Interviewer: Which surface of the target does this binder cover?

Designer: Mainly a patch of two helical stretches and their adjoining loops on an SCP2 domain-containing protein from Alphaproteobacteria. The binder is an antibody Fv. All structures and binding effects here are computed predictions, not measurements.

Interviewer: The target sequence is: MRERMRDGIAMAQTEKAPAGRQAQAAAQAVDEIETLLKAALTGDMSLGATLKFVHPGVDMLVIDGTKTPNEVHRRDVPADCTIHIDPVLNLNIFQRHIDQNVAFRQGHIRIVGDPTIVARLRPIMARNAGTVSD

The starting antibody is: VH: QVQLVQSGAEVKKPGASVKVSCKGSGYTFIVSWMHWVRQAPGQRLEWIGEILPDKGAPRYNQKFKGRVTLTVDISASTAYMELSSLRSEDTAVYYCARQPGKGAYFDIWGQGTLVTVSS VL: DVVMTQSPLSLPVTPGEPASISCRSSQSLYSPMVGTSLNWYLQKPGQSPQLLIYGVSNRFSGVPDRFSGSGSGTDFTLKISRVEAEDVGVYYCMQNLHDPLTFGQGTKVEIK

Predicted structure:
Amino acid sequence: MRERMRDGIAMAQTEKAPAGRQAQAAAQAVDEIETLLKAALTGDMSLGATLKFVHPGVDMLVIDGTKTPNEVHRRDVPADCTIHIDPVLNLNIFQRHIDQNVAFRQGHIRIVGDPTIVARLRPIMARNAGTVSD
Amino acid sequence: QVQLVQSGAEVKKPGASVKVSCKGSGYTFIVSWMHWVRQAPGQRLEWIGEILPDKGAPRYNQKFKGRVTLTVDISASTAYMELSSLRSEDTAVYYCARQPGKGAYFDIWGQGTLVTVSS
Amino acid sequence: DVVMTQSPLSLPVTPGEPASISCRSSQSLYSPMVGTSLNWYLQKPGQSPQLLIYGVSNRFSGVPDRFSGSGSGTDFTLKISRVEAEDVGVYYCMQNLHDPLTFGQGTKVEIK
Repeated sequence: MRERMRDGIAMAQTEKAPAGRQAQAAAQAVDEIETLLKAALTGDMSLGATLKFVHPGVDMLVIDGTKTPNEVHRRDVPADCTIHIDPVLNLNIFQRHIDQNVAFRQGHIRIVGDPTIVARLRPIMARNAGTVSD
Repeated sequence: QVQLVQSGAEVKKPGASVKVSCKGSGYTFIVSWMHWVRQAPGQRLEWIGEILPDKGAPRYNQKFKGRVTLTVDISASTAYMELSSLRSEDTAVYYCARQPGKGAYFDIWGQGTLVTVSS
Repeated sequence: DVVMTQSPLSLPVTPGEPASISCRSSQSLYSPMVGTSLNWYLQKPGQSPQLLIYGVSNRFSGVPDRFSGSGSGTDFTLKISRVEAEDVGVYYCMQNLHDPLTFGQGTKVEIK
């Protein structure tokens, strides 16, 4: 939780964003990630596993790589790998503004299950994105 | 140009608090970490903590936990470090430093803020 | 905390001659996720620290090629092939893998 303490000038000049705007930014980030994933995972290369992104306070995203093409949805199902990550950070990583391994080292990502599934995702997205954008 | 500009020097008495500001410009504020580092006279550099502006969840060196608070004002592209219950041993130059989202290093440092704690 | 130990702590040099600074960590600085997180900074007199080398051996933008870094695991070296007057200051190694992040004591390089 971010705190503003004992700064009367800062309190008078700047205020926290309204809770609705922060929630809207988080929900928008999930929508953008879902769009990216659906566009990039439509080809015939399957992830071969289920990968789940858990975003605090907003919808999760699941890649069901047991199907061809991979299915992306928001239903909470068991997964082979679950990633706990802030949705805005997650979007910045997908957009290549922040390096995932740096964010993991900094303690901003928690991974449960088989992390090698994450390593398989990027090559599939790169390959399928080329096929789709044809 | 990427810059970090810090607030001016402070003189404080033991037991008081100090709040140092660090304004970033020339880069995307929310995709970089801001770190705070201090250097007491004749001593090595000492890491205080870090904050990623878009998350608002800082990480602290346990030596300072309970006395330090890191915050950001995203709209002003400004990070703040507040240190409370000041002691004479807290006399130091306090630096902010940027870690870019793609690297594990501090590439840009503020000019430093001297905080002097004396009776 | 990971202890970073530099040697020597004071290094008087003649301009044009080489200089070498050792940094030893109390724990390995290697991670398969990010590689080896050992960085070198120079603090010139009256200035903020500036980045010279990151990830053991990578020169930061604008850093002259007379600076080079090497090492692995727990033992690291910064070399200056030909010291110039502008190279005076205190050199710090820093690890950015283990919390808390820690710096070496510094090596003061000065012209004799």

How are residues labelled?

Designer: H: marks the antibody's heavy chain and L: its light chain, while target residues have no prefix. Numbering is sequential along each chain.

Interviewer: Take H:G101L with H:K102W, in CDR-H3. H:Gly101 hydrogen-bonds backbone to backbone with Asp99, while H:Lys102 bonds to the Arg96 backbone and rests against His97. Does this design hold on any differently?

Designer: Yes, it is predicted to lose much of its hold, so the start stays. No reliable pose emerges. Bulky side chains may keep this loop from reaching the target's backbone.

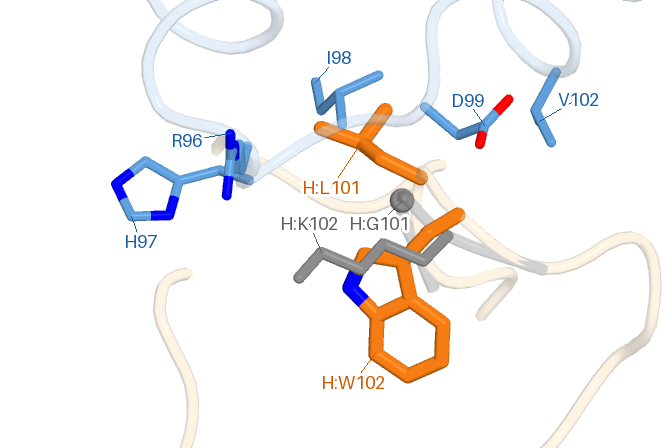
H:G101L and H:K102W overlaid on the earlier pose near Arg96, His97 and Asp99, with old side chains gray, new ones orange and target residues blue. Dashes in these pictures mark polar contacts in a single prediction; the discussion ignores those that don't recur across predictions.

Interviewer: H:W33Y replaces a CDR-H1 tryptophan that touches Ile98, Val102, Ala103 and Gln106 and hydrogen-bonds to His108. Improvement or regression?

Designer: A predicted improvement, and it carries forward. Tyrosine touches Val102, Gln106 and His108 without that bond. The pose shifts, bringing H:Leu52 against His108 and L:Val34 against Val102, while L:Leu97 leaves Arg105. The smaller ring may let neighboring loops settle closer.

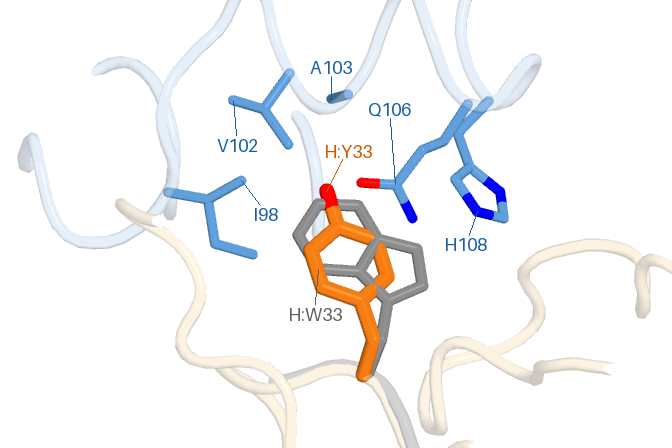
H:W33Y near Val102, Gln106 and His108, with the old binder overlaid on the new pose.

Interviewer: H:V31Y changes a CDR-H1 valine now lying against Asn92 and His97, and H:A104D a CDR-H3 alanine without a lasting contact. Is the binder stickier?

Designer: Much stickier, by prediction, and both are kept. H:Tyr31 retains those contacts and adds a hydrogen bond to His97, while H:Asp104 only grazes Arg105. As the pose adjusts, H:Lys55 meets Asp86 and L:Leu97 regains Arg105. The new bond and a negative charge near arginine could both help, but their contributions aren't separated.

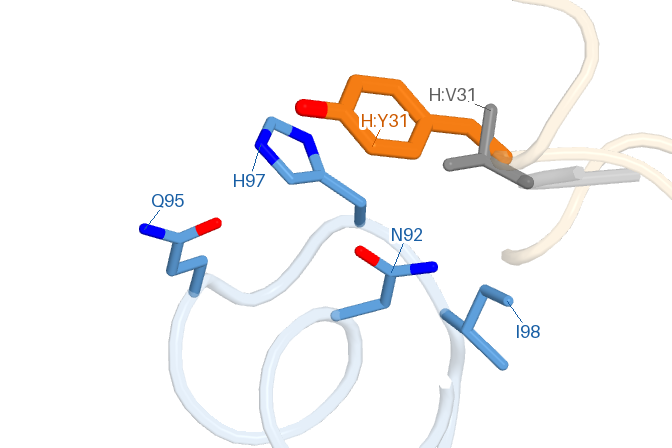
H:V31Y beside Asn92, Gln95, His97 and Ile98.

Interviewer: H:Ala57 in CDR-H2 brushes His108, and L:Leu97 in CDR-L3 holds Arg105 through packing and a backbone hydrogen bond. After H:A57K and L:L97W, is binding more or less avid?

Designer: Far less avid in the prediction, so neither stays. The binder can't be placed with confidence. Tryptophan might crowd Arg105, or lysine might suit the His108 neighborhood poorly.

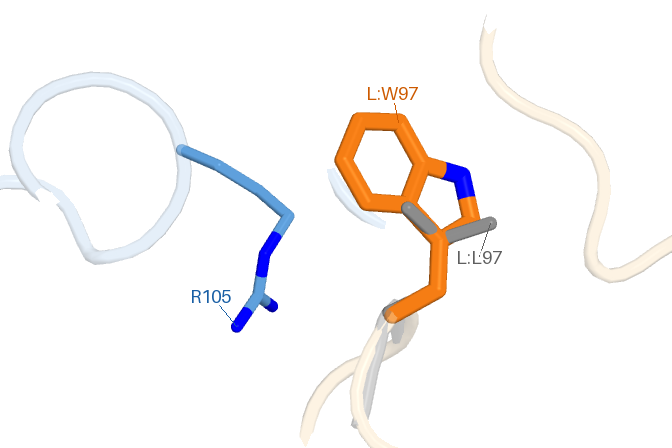
L:L97W overlaid on the earlier pose beside Arg105.

Interviewer: H:Y31D and H:K55D replace the tyrosine on Asn92 and His97 and the CDR-H2 lysine on Asp86. Do they weaken or strengthen the association?

Designer: They sharply weaken the modelled association and are dropped. There is no dependable structure, but losing the ring and putting a negative charge beside Asp86 are both plausible costs.

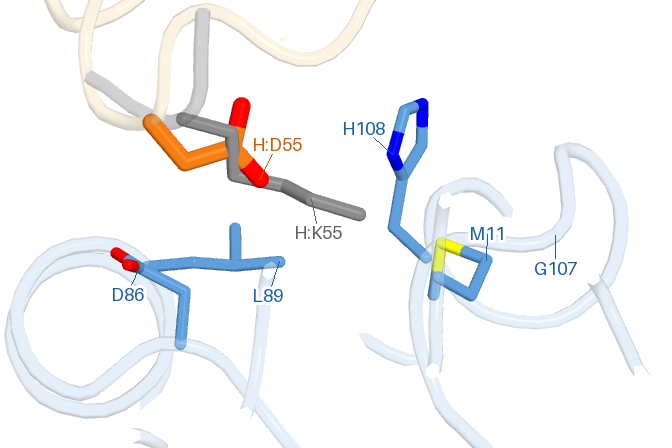
H:K55D overlaid on the earlier pose near Asp86, Leu89 and His108.

Interviewer: H:E50L removes a CDR-H2 glutamate that hydrogen-bonds to His108. Is it better, worse or the same as the best design so far?

Designer: Far worse for predicted binding, so glutamate remains. Leucine touches Gln106 but cannot make that bond. In the shifted pose H:Asp104 leans on Arg105, while light-chain packing on Asn101, Val102 and Arg105 is lost. The glutamate probably helps align both chains.

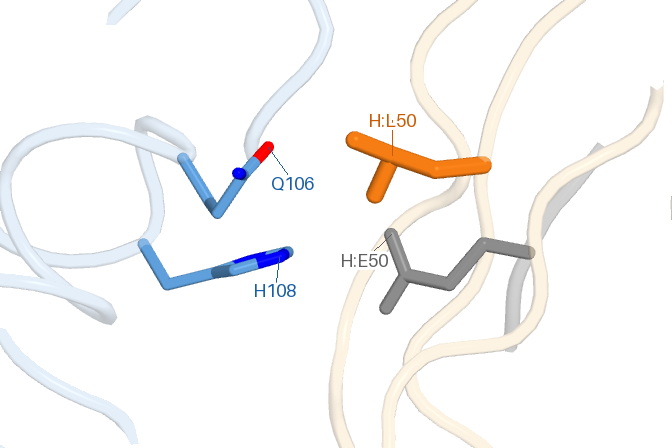
H:E50L beside Gln106 and His108.

Interviewer: If we swap in H:G101N alone, at the glycine whose backbone pairs with Asp99, does the hold change?

Designer: Yes, the computed hold is far weaker, and glycine stays. Asparagine touches Ile98 and bonds to the Asp99 backbone, but the binder moves. Although H:Tyr33 gains contact with Val102, H:Lys102 loses its Arg96 bond and His97 contact, and L:Met33 loses its backbone bond to Asn101. There seems to be little room for a side chain here.

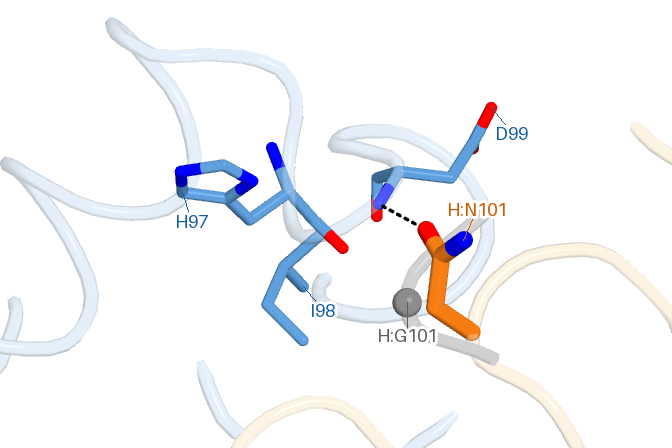
H:G101N beside His97, Ile98 and Asp99.

Interviewer: In the best design so far, H:Tyr33 rests on Gln106. Is H:Y33V an improvement or a regression?

Designer: A large predicted regression, so it is set aside. No convincing pose is found. A short, branched valine may be unable to fill the ring's space.

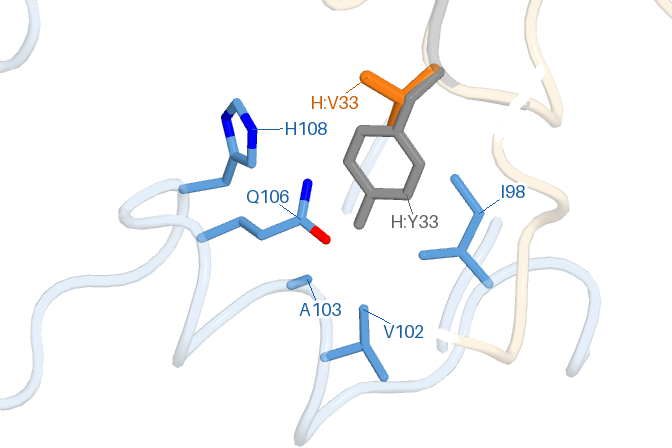
H:Y33V overlaid on the earlier pose near Val102, Gln106 and His108.

Interviewer: Does H:Y33L, replacing that same tyrosine on Gln106, make the binder stickier?

Designer: No, it is expected to be far less sticky, and tyrosine stays. Leucine still reaches Gln106, but the pose shifts and L:Val34 loses Val102. Taken together, the variants suggest that this position prefers an aromatic ring, with tyrosine fitting better than the larger tryptophan.

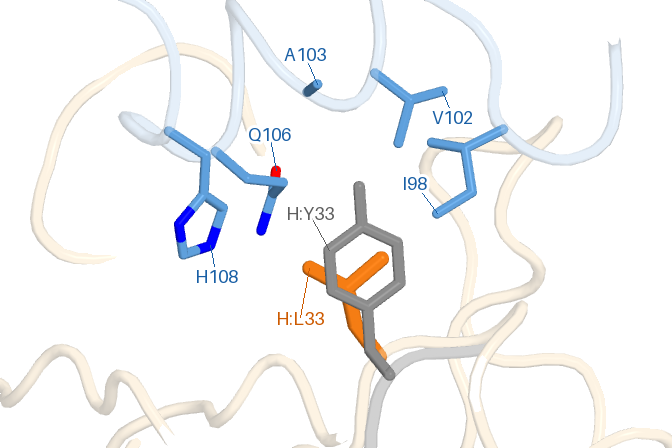
H:Y33L among Ile98, Val102, Gln106 and His108.

Interviewer: H:Lys102 lies against Arg96 and His97, bonding to the Arg96 backbone. L:Met33 in CDR-L1 touches Asn101 and Phe104, with a backbone bond to Asn101. After H:K102T and L:M33V, is binding more or less avid?

Designer: Less avid, the prediction suggests, so neither is kept. Threonine only skims Arg96, His97 and Asp99, and valine touches just Asn101. Both hydrogen bonds are gone. Shorter reach at either position could explain the decline.

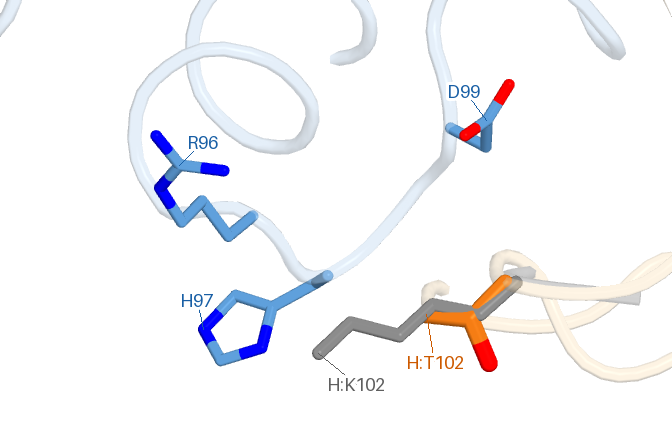
H:K102T beside Arg96, His97 and Asp99.

Interviewer: H:Y31R replaces the tyrosine on Asn92 and His97, and H:G101L the glycine paired with Asp99. Does the association weaken or strengthen?

Designer: It is predicted to weaken greatly, and both are discarded. The pose is uncertain. Crowding at H:101 would fit the earlier designs, though the arginine may also contribute.

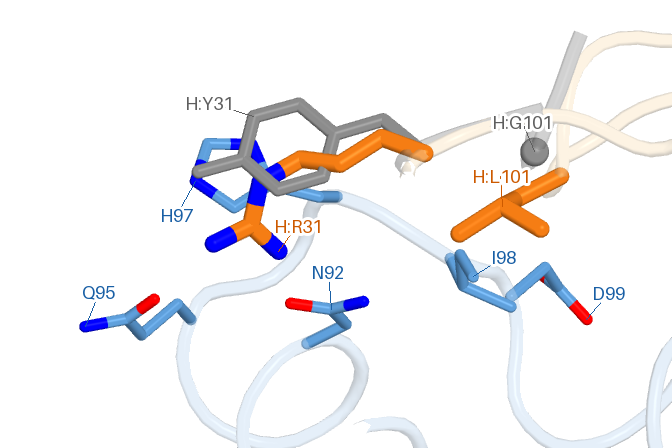
H:Y31R and H:G101L overlaid on the earlier pose near Asn92, His97 and Asp99.

Interviewer: H:E50H and H:G101F change the glutamate bonded to His108 and that same glycine opposite Asp99. Better, worse or the same?

Designer: Computed binding is far worse, so the best design so far stands. With no trustworthy pose, I can only infer that histidine substitutes poorly for the carboxylate, that phenylalanine obstructs the backbone pairing, or both.

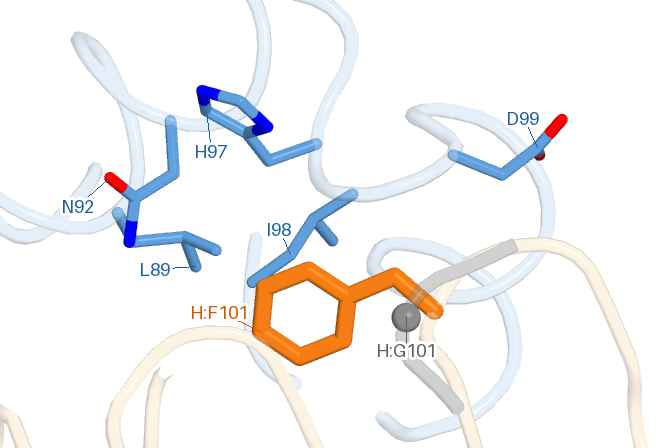
H:G101F overlaid on the earlier pose near His97, Ile98 and Asp99.

Interviewer: In CDR-H2, H:Lys55 touches Asp86 and H:Pro58 has no consistent partner. With H:K55N and H:P58A, does the binder hold on differently?

Designer: Yes, it is predicted to hold on better, and both carry forward. Asparagine stays against Asp86, and alanine just brushes Ala12. The pose shifts so that H:Asp54 meets Leu89 and hydrogen-bonds to Asn92, while H:Tyr33 leaves Gln106. Removing proline's constraint, shortening the lysine, or both may let the loop reseat.

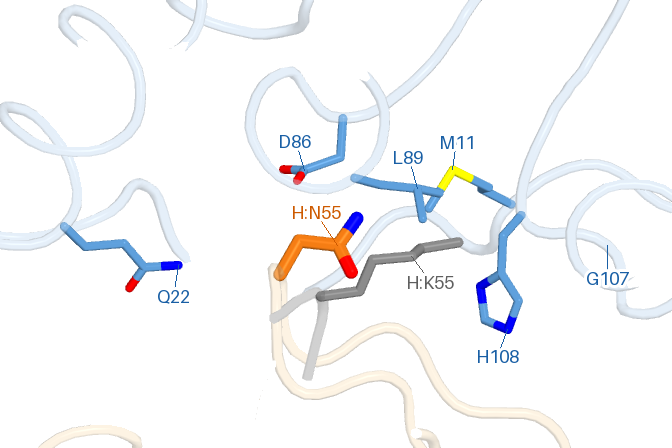
H:K55N near Asp86, Leu89 and His108.

Interviewer: H:L52V shortens a CDR-H2 leucine lying against Leu89 and His108, and L:S28R changes a CDR-L1 serine with no stable contact. Improvement or regression?

Designer: A regression in modelled binding, so neither stays. Valine keeps His108 but loses Leu89, and arginine finds no steady partner. H:Glu50 gains a bond to Gln106, but H:Asp54 loses its Leu89 packing and Asn92 bond. Lost hydrophobic reach is a likely cause, though the valine isn't tested alone.

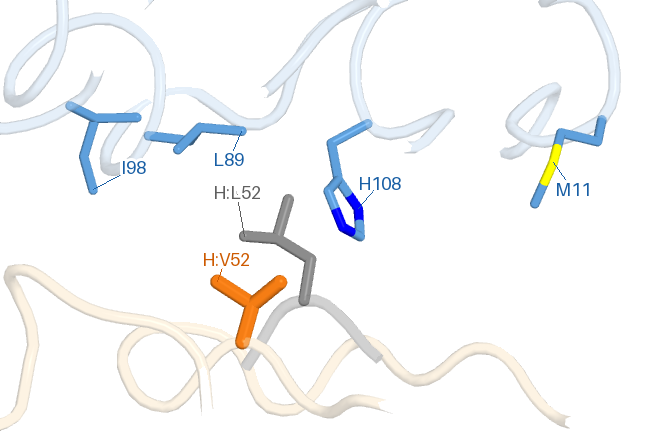
H:L52V near Leu89, Ile98 and His108.

Interviewer: H:Gln99 in CDR-H3 hydrogen-bonds to Gln106, and L:Asn96 in CDR-L3 bonds to Arg105 through backbone and side chain. Do H:Q99Y and L:N96W make the binder stickier?

Designer: No, far less sticky by prediction, and both are dropped. No clear binding arrangement emerges. Large rings may disrupt sites where smaller amides supply hydrogen bonds.

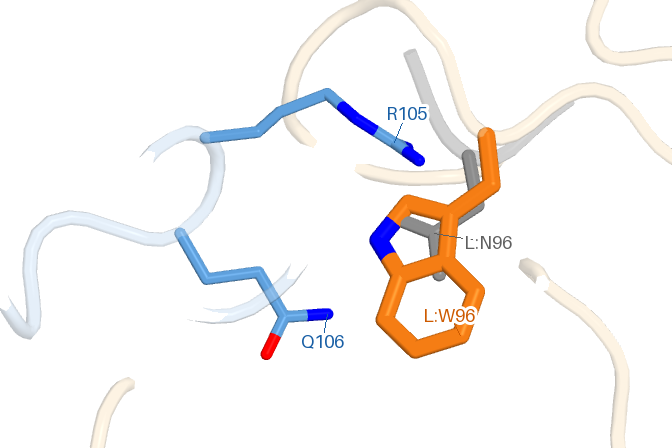
L:N96W overlaid on the earlier pose beside Arg105 and Gln106.

Interviewer: In CDR-H2, H:Asp54 touches Val88 and Leu89, bonds to Asn92 and the Leu89 backbone, and sits near the like-charged Asp86. H:Ala57 grazes His108. After H:D54Q and H:A57D, is binding more or less avid?

Designer: More avid, as computed, and both are kept. Glutamine retains Val88 and the Asn92 bond but gives up Leu89, while H:Asp57 settles against His108. The shifted pose costs H:Ile30 a backbone bond to Asn92. Relieving repulsion near Asp86 and making fuller contact with His108 may together outweigh those losses.

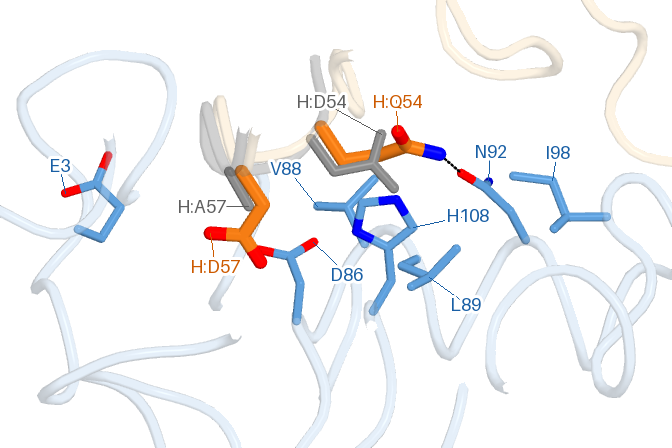
H:D54Q and H:A57D near Asp86, Val88, Asn92 and His108.

Interviewer: Which design comes out best overall?

Designer: That one, with predicted binding far better than the start and a confidently modelled interface. It carries H:V31Y, H:W33Y, H:D54Q, H:K55N, H:A57D, H:P58A and H:A104D, and its light chain is unchanged.

Its sequence is: VH: QVQLVQSGAEVKKPGASVKVSCKGSGYTFIYSYMHWVRQAPGQRLEWIGEILPQNGDARYNQKFKGRVTLTVDISASTAYMELSSLRSEDTAVYYCARQPGKGDYFDIWGQGTLVTVSS VL: DVVMTQSPLSLPVTPGEPASISCRSSQSLYSPMVGTSLNWYLQKPGQSPQLLIYGVSNRFSGVPDRFSGSGSGTDFTLKISRVEAEDVGVYYCMQNLHDPLTFGQGTKVEIK

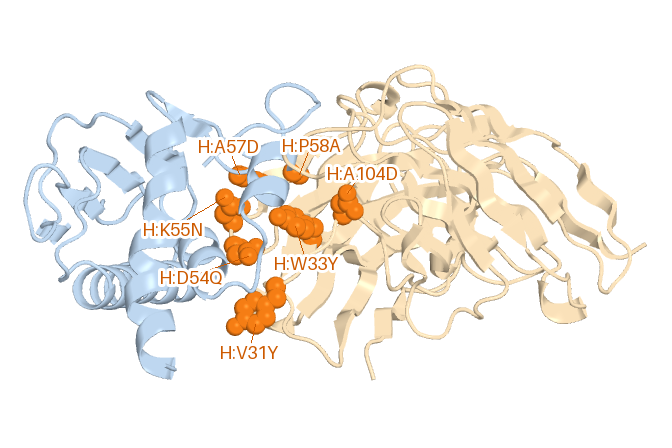
The whole final complex, with the target pale blue, the binder pale orange and side chains that differ from the start as orange spheres.

Interviewer: What does this target want from a binder?

Designer: The predictions favor tyrosine at H:33 and a hydrogen-bonding glutamate at H:50, both meeting His108, and glycine at H:101 for backbone pairing with Asp99. Single substitutions support those choices.

Paired substitutions suggest the rest less directly: tyrosine at H:31 for Asn92 and His97, leucine at H:52 to reach Leu89, neutral amides at H:54 and H:55 near Asp86, and aspartate at H:57 against His108. Long side chains seem to suit H:102 by His97 and L:33 by Phe104, while amides suit H:99 and L:96, facing Gln106 and Arg105.

The predictions disfavor every side chain tried at H:101, valine or leucine at H:33, and loss of the H:50 carboxylate. More tentatively, they argue against negative charge beside Asp86 and tryptophan beside Arg105.